The target was a bacterial hydrogenase formation chaperone of the HypC/HybG/HupF family, and the binder was a nanobody. The site covered the target's N-terminus, a stretch of strands and loops, and one face of a helix.

Target sequence: MCLAIPGKVLETHLDHEMRMAKVEFGGIIKRICLEYVPEAKIGDYVLVHVGFALAIVDEEEAKRIYEMLESMGGLEELNDPPESERPPTQTLWRRVEPSEAVSLP

Starting nanobody: QVQLVESGGGLVQPGGSLRLSCAASGFTFSSSAMNWYRQVPGQGLEWVTSIYSKGYIQYADSVKGRFTVSRDNPKSTVSLQMNSLKPEDTGVYYCMAIDLDGRVLFHWGQGTQVTVSS

Predicted complex (target, then binder):
């Protein structure tokens, strides 16, 4: 399951003219495309969805987003990404109780 | 008040097609990343596709080439054309918005059922 998750930019580089970053998520580092947020720089937090940074967020907003993800109640089911490269460092994903993330009429 | 309302689900035979629609209101749609998720019975939510405010699109490997997502910013709608449907595509399909105007928020719809069965 891929939800938008904040991560910290550790370094940036160009790869075939695409601006890329190494972004840290709880100790795990992933390569992330920065083409939608070209102003992102080392030390920034970026909201990452499916390998792409969508926005720069400050640290307080990053913490709020993690709290919101925990409170959605669906994070336990969302912590089982199918073919994702998700690292085991998302233990907080396993602590969230289900909520009204899925509601049927 | 934020609303996302999915429609267009139904019962279809394998190989058939359906078109889902999601009508959005109460938030800035044009700057939002729009997403389709599905919940397969007995399993968790599975990401299906995303369409971003600047038009970039991503698909899960399991639906590439069969599904096409699109958005209409003036009408605040996102659509999912599903072709060559398989029984494995059966599930409740949810529209989800990553609202990026101001504080980041996630908005979920209530879902529409898609059943692919003989």
């Amino acid at each position: 399951m891929c939800l938008a998750i904040p991560g910290k930019v550790l370094e940036t580089h160009l790869d075939h003219e695409m601006r890329m970053a190494k972004v840290e998520f709880g100790g795990i580092i992933k390569r992330i495309c920065l083409e939608y947020v070209p102003e992102a720089k080392i030390g920034d937090y970026v909201l990452v969805h499916v390998g792409f940074a969508l926005a720069i967020v400050d640290e307080e907003e990053a913490k709020r987003i993690y709290e919101m993800l925990e409170s959605m109640g669906g994070l336990e089911e969302l912590n089982d990404p199918p073919e994702s490269e998700r690292p085991p460092t998302q233990t907080l994903w396993r602590r969230v109780e289900p909520s009204e993330a899925v509601s049927l009429p | 008040q934020v609303q996302l309302v999915e429609s267009g689900g139904g019962l279809v035979q394998p190989g058939g097609s359906l078109r889902l629609s999601c009508a959005a209101s109460g938030f800035t749609f044009s700057s939002s990343a729009m997403n389709w998720y599905r919940q397969v019975p007995g399993q968790g939510l599975e990401w299906v596709t995303s369409i971003y405010s600047k038009g970039y699109i991503q698909y899960a490997d399991s639906v590439k080439g069969r599904f096409t997502v699109s958005r209409d910013n003036p009408k605040s709608t996102v659509s999912l054309q599903m072709n060559s449907l398989k029984p494995e595509d059966t599930g409740v399909y949810y529209c989800m918005a990553i609202d990026l105007d101001g504080r980041v928020l996630f908005h979920w719809g209530q879902g529409t059922q898609v059943t692919v069965s003989s």

Residues were numbered sequentially along each chain, without an antibody numbering scheme. Every structure and verdict here came from computed predictions, and no affinity was measured.

The first mutant changed tyrosine 52 to phenylalanine in CDR2 and valine 104 to isoleucine in CDR3. Tyr52 had touched target Tyr36, His49 and Leu54 and hydrogen-bonded to the His49 backbone. Val104 had rested against target Leu47 and Ile65, with backbone hydrogen bonds to Glu61 and Arg64. Checked in silico, the pair looked like an upgrade, and it became the working design. The pose shifted, and the new phenylalanine gave up the hydrogen bond but reached target Phe52, while Ile104 kept valine's partners. Binder Gln58 lost its bond to the target Val50 backbone. Better nonpolar packing may have outweighed these losses, though neither swap was tested alone.

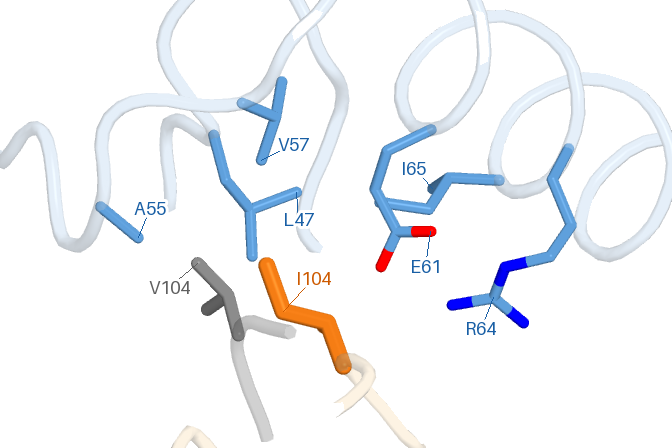
Valine 104 to isoleucine near target Leu47, Glu61, Arg64 and Ile65, with the old side chain gray, the new one orange and target residues blue. Dashes in these pictures mark polar contacts in a single prediction; a bond that most other predictions lack is treated as absent in the text.

Next came phenylalanine 52 to serine and glutamine 58 to arginine, both in CDR2. The ring had lain among target Tyr36, His49, Phe52 and Leu54, and the glutamine against Val50. Predicted affinity came out far behind the working design's. No reliable pose emerged, perhaps because serine left an aromatic patch unfilled and arginine brought charge to a nonpolar surface.

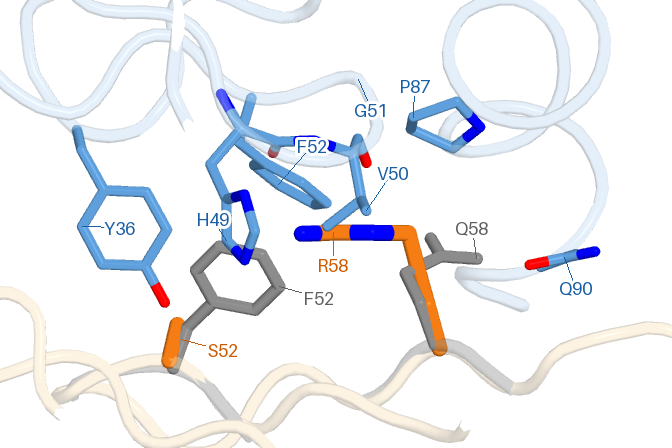
Phenylalanine 52 to serine and glutamine 58 to arginine, overlaid on the earlier pose near target Tyr36, His49, Val50 and Phe52.

Serine 53 to alanine in CDR2 was paired with arginine 103 to glycine in CDR3. Ser53 had grazed target Tyr36, and Arg103 had leaned on target Arg64 despite their like charges. The swaps seemed strongly unfavorable to predicted binding, and the complex could not be modelled confidently. Glycine may have cost useful packing and loosened the loop.

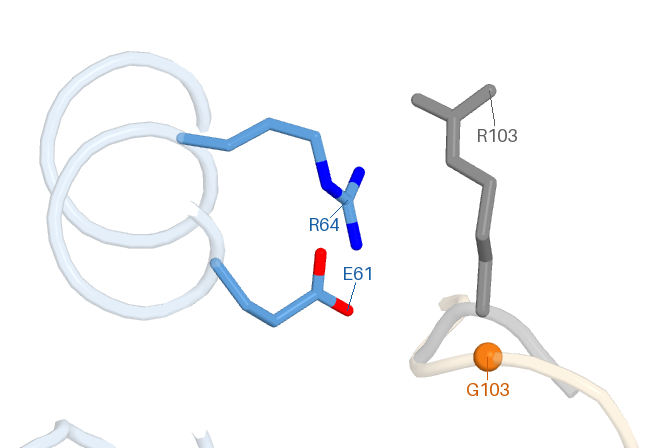
Arginine 103 to glycine, overlaid on the earlier pose beside target Glu61 and Arg64.

Another mutant combined phenylalanine 52 to tyrosine, within the target's aromatic patch, with serine 53 to methionine, at the fringe of target Tyr36. In silico it looked like a downgrade. The pose moved, Met53 settled against Tyr36, and the hydrogen bonds from binder Tyr52 and Gln58 to the target backbone returned. Those bonds apparently did not guarantee a better interface, although methionine could have been the liability.

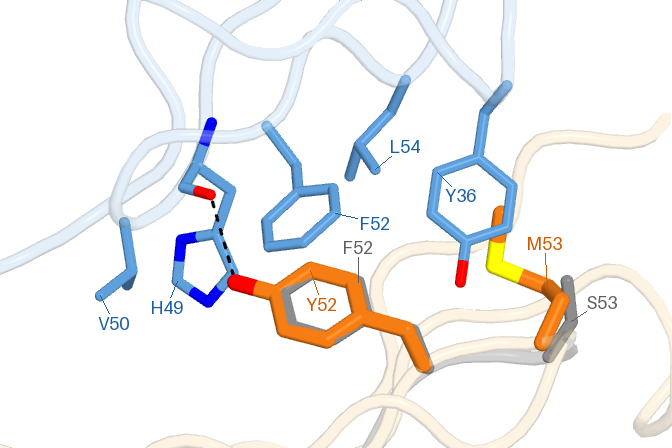
Phenylalanine 52 to tyrosine and serine 53 to methionine near target Tyr36, His49, Phe52 and Leu54.

In CDR3, isoleucine 98 to leucine went with phenylalanine 106 to serine. Ile98 had contacted target His49 and Leu54, and Phe106 had nestled among Ala4, Met68, Leu69 and Met72. Computed affinity fell far behind the working design's, with no trustworthy pose. Stripping the ring from that greasy pocket was the likelier cause, but was not isolated.

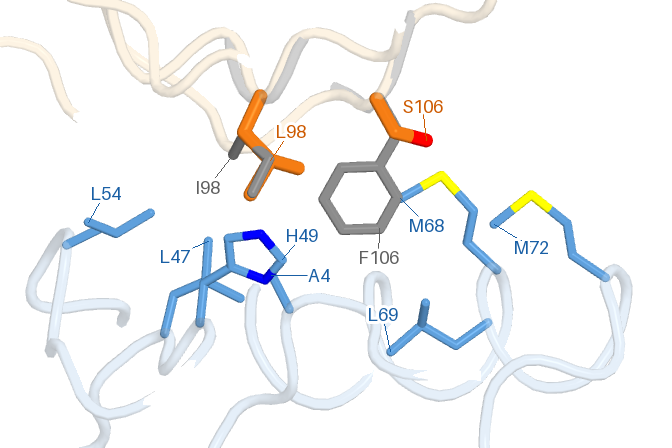
Isoleucine 98 to leucine and phenylalanine 106 to serine, overlaid on the earlier pose near target Ala4, Leu54, Met68 and Leu69.

Tyrosine 56 to phenylalanine in CDR2 was then tried with phenylalanine 106 to threonine. Tyr56 had touched target Glu35, Tyr36 and Phe52, while Phe106 filled its pocket by the helix. The model found the pair very unfavorable to binding and gave no firm placement. Threonine, like serine, was probably too small and polar for the pocket.

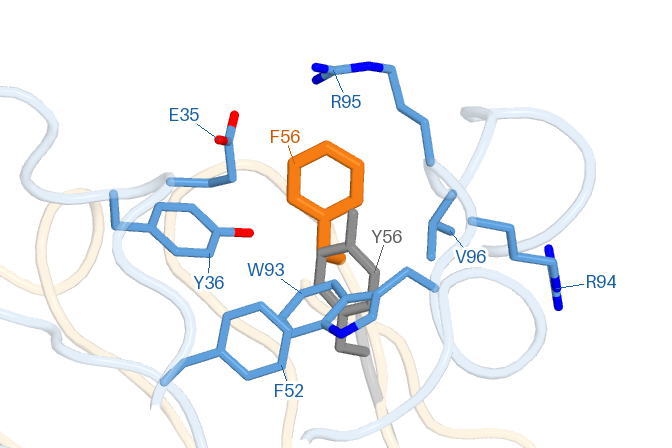
Tyrosine 56 to phenylalanine near target Glu35, Tyr36 and Phe52.

Serine 53 to glutamate and glycine 55 to arginine altered two CDR2 residues that only brushed target Tyr36. Checked in silico, this looked like a wash, and the working design stayed. In a shifted pose, Glu53 found no steady partner and Arg55 skimmed target Arg95 and Val96, while neighboring binder residues lost contacts with target Glu35, Tyr36 and His49. Both positions were probably exposed enough to tolerate charge.

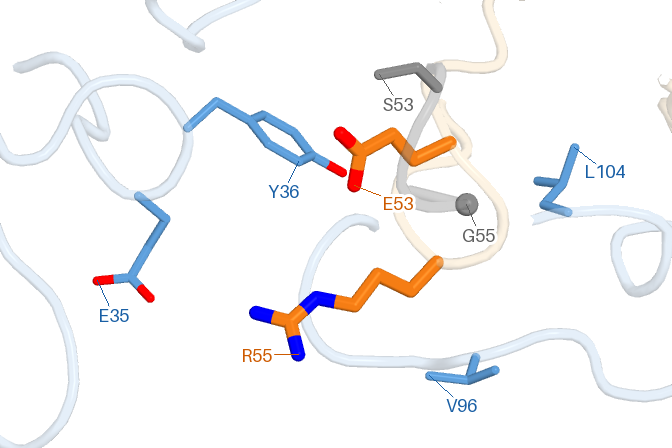
Serine 53 to glutamate and glycine 55 to arginine near target Glu35, Tyr36 and Val96, with the old binder overlaid on the new pose.

Lysine 54 to glutamine in CDR2 accompanied leucine 105 to isoleucine in CDR3. Lys54 had lain against target Tyr36 and bonded to it through its own backbone, and Leu105 had grazed target Arg64. Predicted affinity came out behind the working design's. Gln54 still touched Tyr36 but without the bond, and Ile105 had no stable contact. As the pose moved, binder Tyr56 left target Glu35 and Phe106 left Met72, so small losses may have added up.

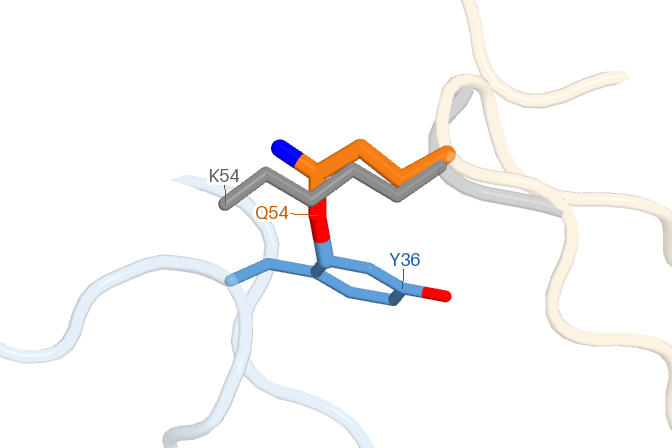
Lysine 54 to glutamine beside target Tyr36, with the old binder overlaid on the new pose.

The next CDR3 mutant carried leucine 100 to methionine and arginine 103 to tyrosine, whose original side chains met target Leu54 and Arg64, respectively. It seemed highly unfavorable to computed binding. No dependable pose was available to explain why, but retaining bulk at both positions was evidently not enough.

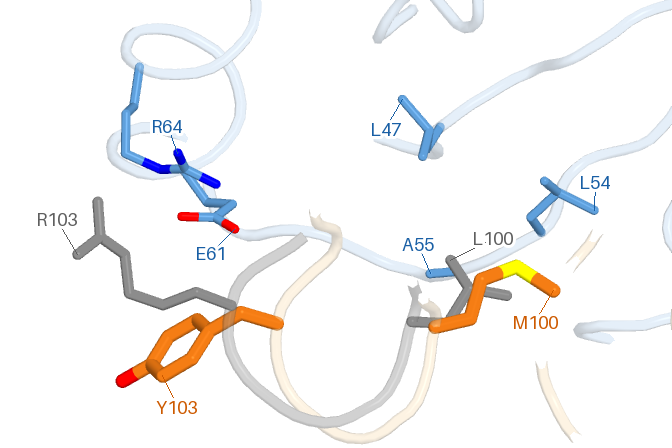
Leucine 100 to methionine and arginine 103 to tyrosine, overlaid on the earlier pose near target Leu54, Glu61 and Arg64.

Back in CDR2, tyrosine 56 to glycine was combined with glutamine 58 to tyrosine. Tyr56 had covered target Glu35, Tyr36 and Phe52, and Gln58 had touched Val50. In silico this looked like an upgrade, and both swaps entered the working design. Tyr58 hydrogen-bonded to target Tyr36 and lay across Val50 and Phe52, while Gly56 hardly reached Tyr36. In the shifted pose, binder Ile98 gained target Ala4 and Arg103 formed a salt bridge with Glu61, though binder Tyr37 left Met1 and Lys54 lost its backbone bond. Removing one ring may have made room for a better placed one.

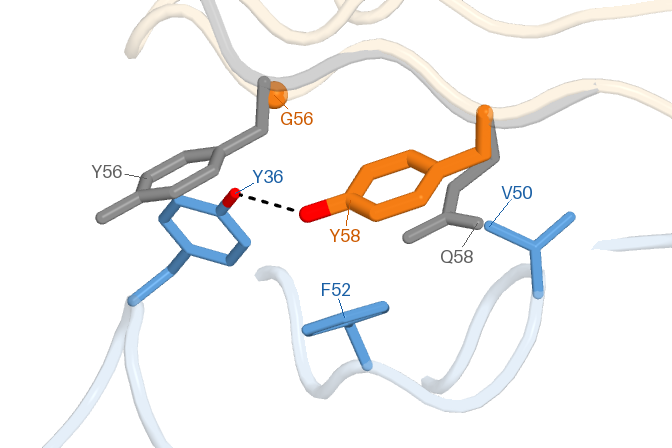
Tyrosine 56 to glycine and glutamine 58 to tyrosine near target Tyr36, Val50 and Phe52, with the old binder overlaid on the new pose.

Tyrosine 58 to arginine and arginine 103 to asparagine followed, replacing the ring over target Val50 and Phe52 and the partner of target Glu61. Set against the updated working design, modelled affinity came out far behind. The placement was uncertain, and losing either the aromatic packing or the salt bridge could have been responsible.

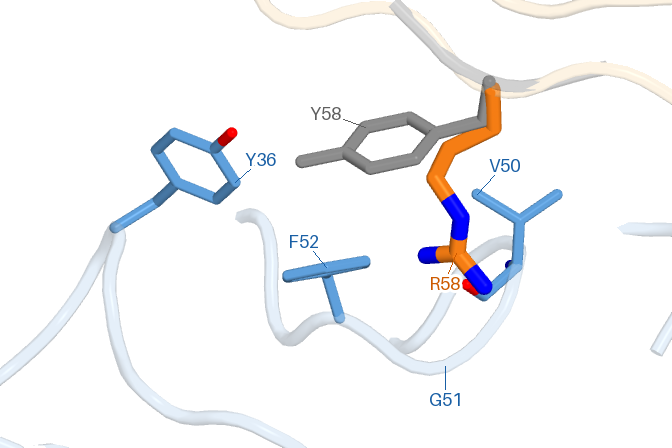
Tyrosine 58 to arginine, overlaid on the earlier pose near target Tyr36, Val50 and Phe52.

Tyrosine 58 to aspartate was tested with phenylalanine 106 to methionine. Tyr58 had bonded to target Tyr36 beside Val50 and Phe52, and Phe106 had contacted Ala4, Met68 and Leu69. The pair seemed sharply unfavorable to predicted binding and yielded no convincing complex. Aspartate probably suited the nonpolar surface poorly, and flexible methionine may not have replaced a flat ring.

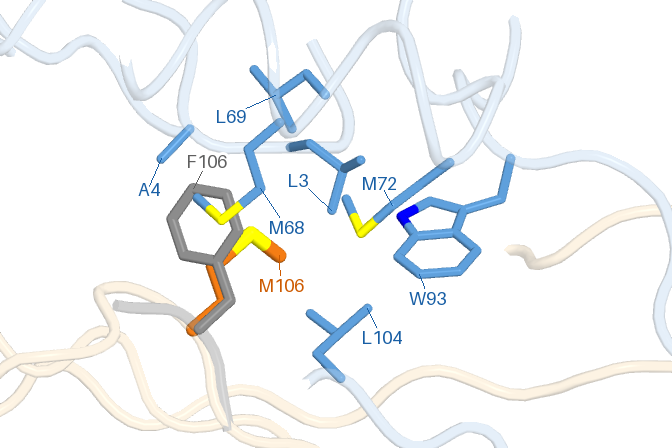
Phenylalanine 106 to methionine, overlaid on the earlier pose near target Ala4, Met68 and Leu69.

Glycine 56 to tryptophan and tyrosine 58 to tryptophan changed one residue at the edge of target Tyr36 and another bonded to it. Checked in silico, they looked like a large downgrade. Trp56 reached target Glu35, Tyr36 and Phe52, and binder Ser53 and Lys54 gained hydrogen bonds to Tyr36 as the pose shifted. Trp58, however, kept only target Phe52. The two big rings may have crowded each other, costing position 58 its Val50 contact and Tyr36 bond.

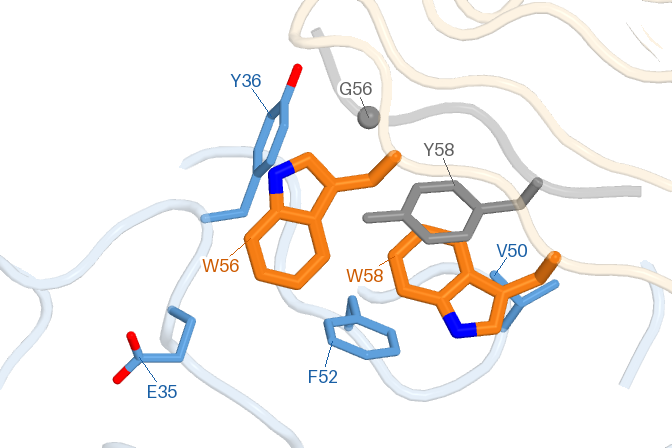
Glycine 56 to tryptophan and tyrosine 58 to tryptophan near target Glu35, Tyr36, Val50 and Phe52.

Tyrosine 58 to asparagine came with isoleucine 104 to threonine. Tyr58 had spanned target Tyr36, Val50 and Phe52, and Ile104 had sat against Leu47 and Ile65. Predicted affinity trailed the working design's by a wide margin, with no credible pose. Both swaps put smaller, polar groups against hydrophobic surfaces, which likely weakened the packing.

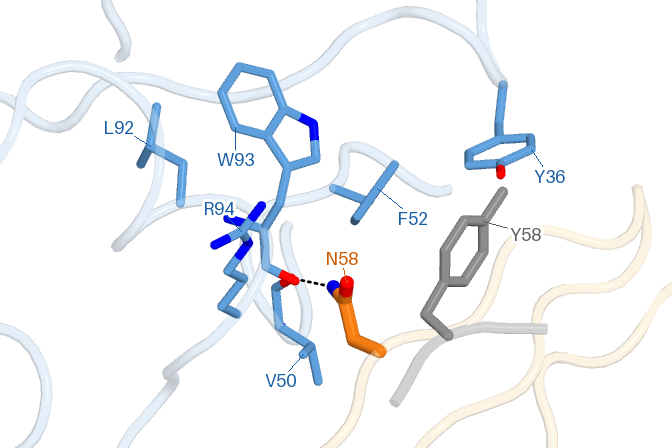
Tyrosine 58 to asparagine near target Tyr36, Val50 and Phe52.

Leucine 105 to phenylalanine and phenylalanine 106 to tryptophan enlarged a residue skimming target Arg64 and its neighbor against Ala4, Met68 and Leu69. This seemed unfavorable to modelled binding. Phe105 remained peripheral, while Trp106 kept Ala4 and Leu69 and traded Met68 for Ile65 and Met72. Binder Trp47 lost target Cys2 and Tyr58 lost Val50, suggesting that the extra bulk had nudged the whole nanobody aside.

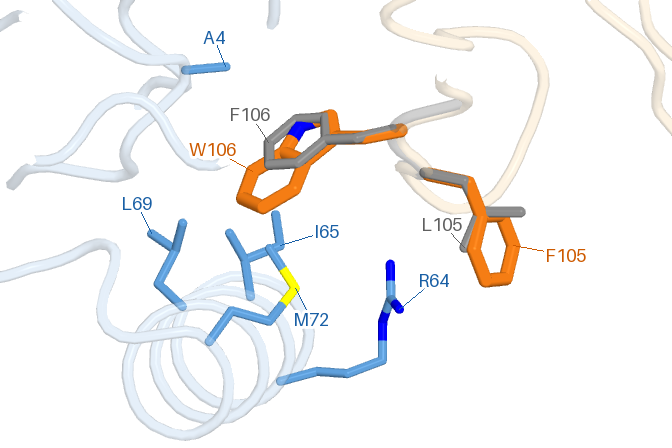
Leucine 105 to phenylalanine and phenylalanine 106 to tryptophan near target Ala4, Arg64, Ile65, Leu69 and Met72, with the old binder overlaid on the new pose.

Leucine 100 to valine was joined by arginine 103 to aspartate. Leu100 had touched target Leu54, and Arg103 had paired with Glu61 alongside Arg64. In silico it looked like a steep downgrade, with the binding mode unresolved. Aspartate might have complemented Arg64, but it may instead have repelled Glu61, and valine may have fallen short of Leu54.

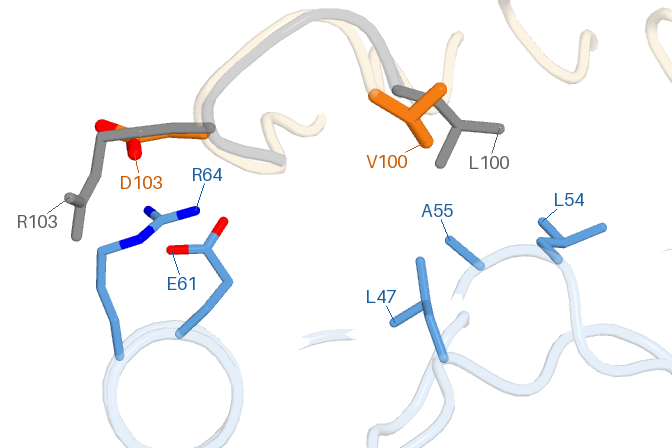
Leucine 100 to valine and arginine 103 to aspartate, overlaid on the earlier pose near target Leu54, Glu61 and Arg64.

Asparagine 35 to arginine in CDR1 and serine 50 to glutamine in CDR2 replaced two hydrogen-bond partners of target His49. Computed affinity came out far behind the working design's, and no pose was well supported. The longer side chains probably could not fit around the histidine.

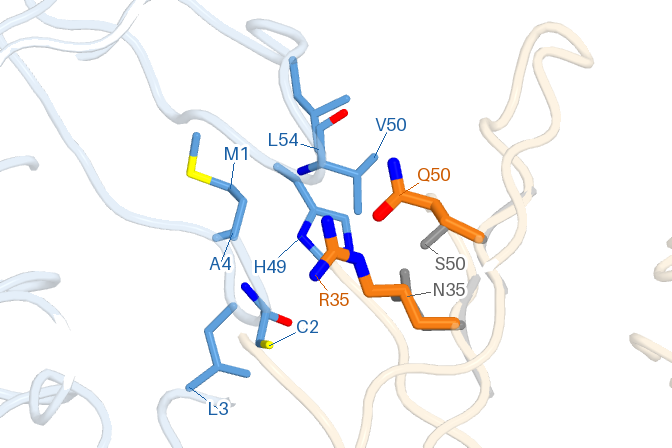
Asparagine 35 to arginine and serine 50 to glutamine, overlaid on the earlier pose near target Cys2, His49 and Val50.

The best design overall carried tyrosine 52 to phenylalanine, tyrosine 56 to glycine, glutamine 58 to tyrosine and valine 104 to isoleucine. It was predicted to bind far better than the starting nanobody, with a confidently modelled interface.

Final sequence: QVQLVESGGGLVQPGGSLRLSCAASGFTFSSSAMNWYRQVPGQGLEWVTSIFSKGGIYYADSVKGRFTVSRDNPKSTVSLQMNSLKPEDTGVYYCMAIDLDGRILFHWGQGTQVTVSS

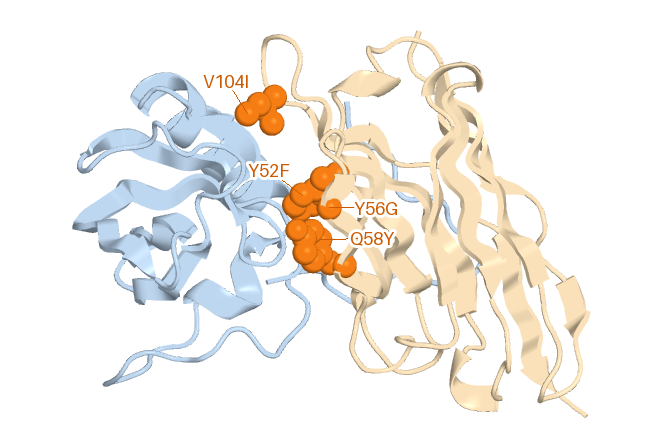
The final complex, with the target pale blue, the binder pale orange and side chains that differ from the start as orange spheres.

Because swaps came in pairs, preferences at single positions remained inferences. The predictions favored binder Phe52 and Tyr58 against the target's patch of Tyr36, Val50 and Phe52, with a small residue at 56 alongside. They favored short polar side chains at 35 and 50 to bond with target His49, and aliphatic ones at 98, 100 and 104 against target Leu54, Leu47 and Ile65. Binder Phe106 suited the pocket of target Ala4, Met68 and Leu69, and Arg103 suited Glu61 despite the nearby Arg64. Framework Tyr37, Trp47 and Trp108 covered the target's N-terminus but were never varied. Binder positions 53 and 55 tolerated charge together. The predictions argued against small or charged replacements for the hydrophobic contacts, losing Arg103, lengthening the partners of His49, and oversized rings at 56, 58 or 106.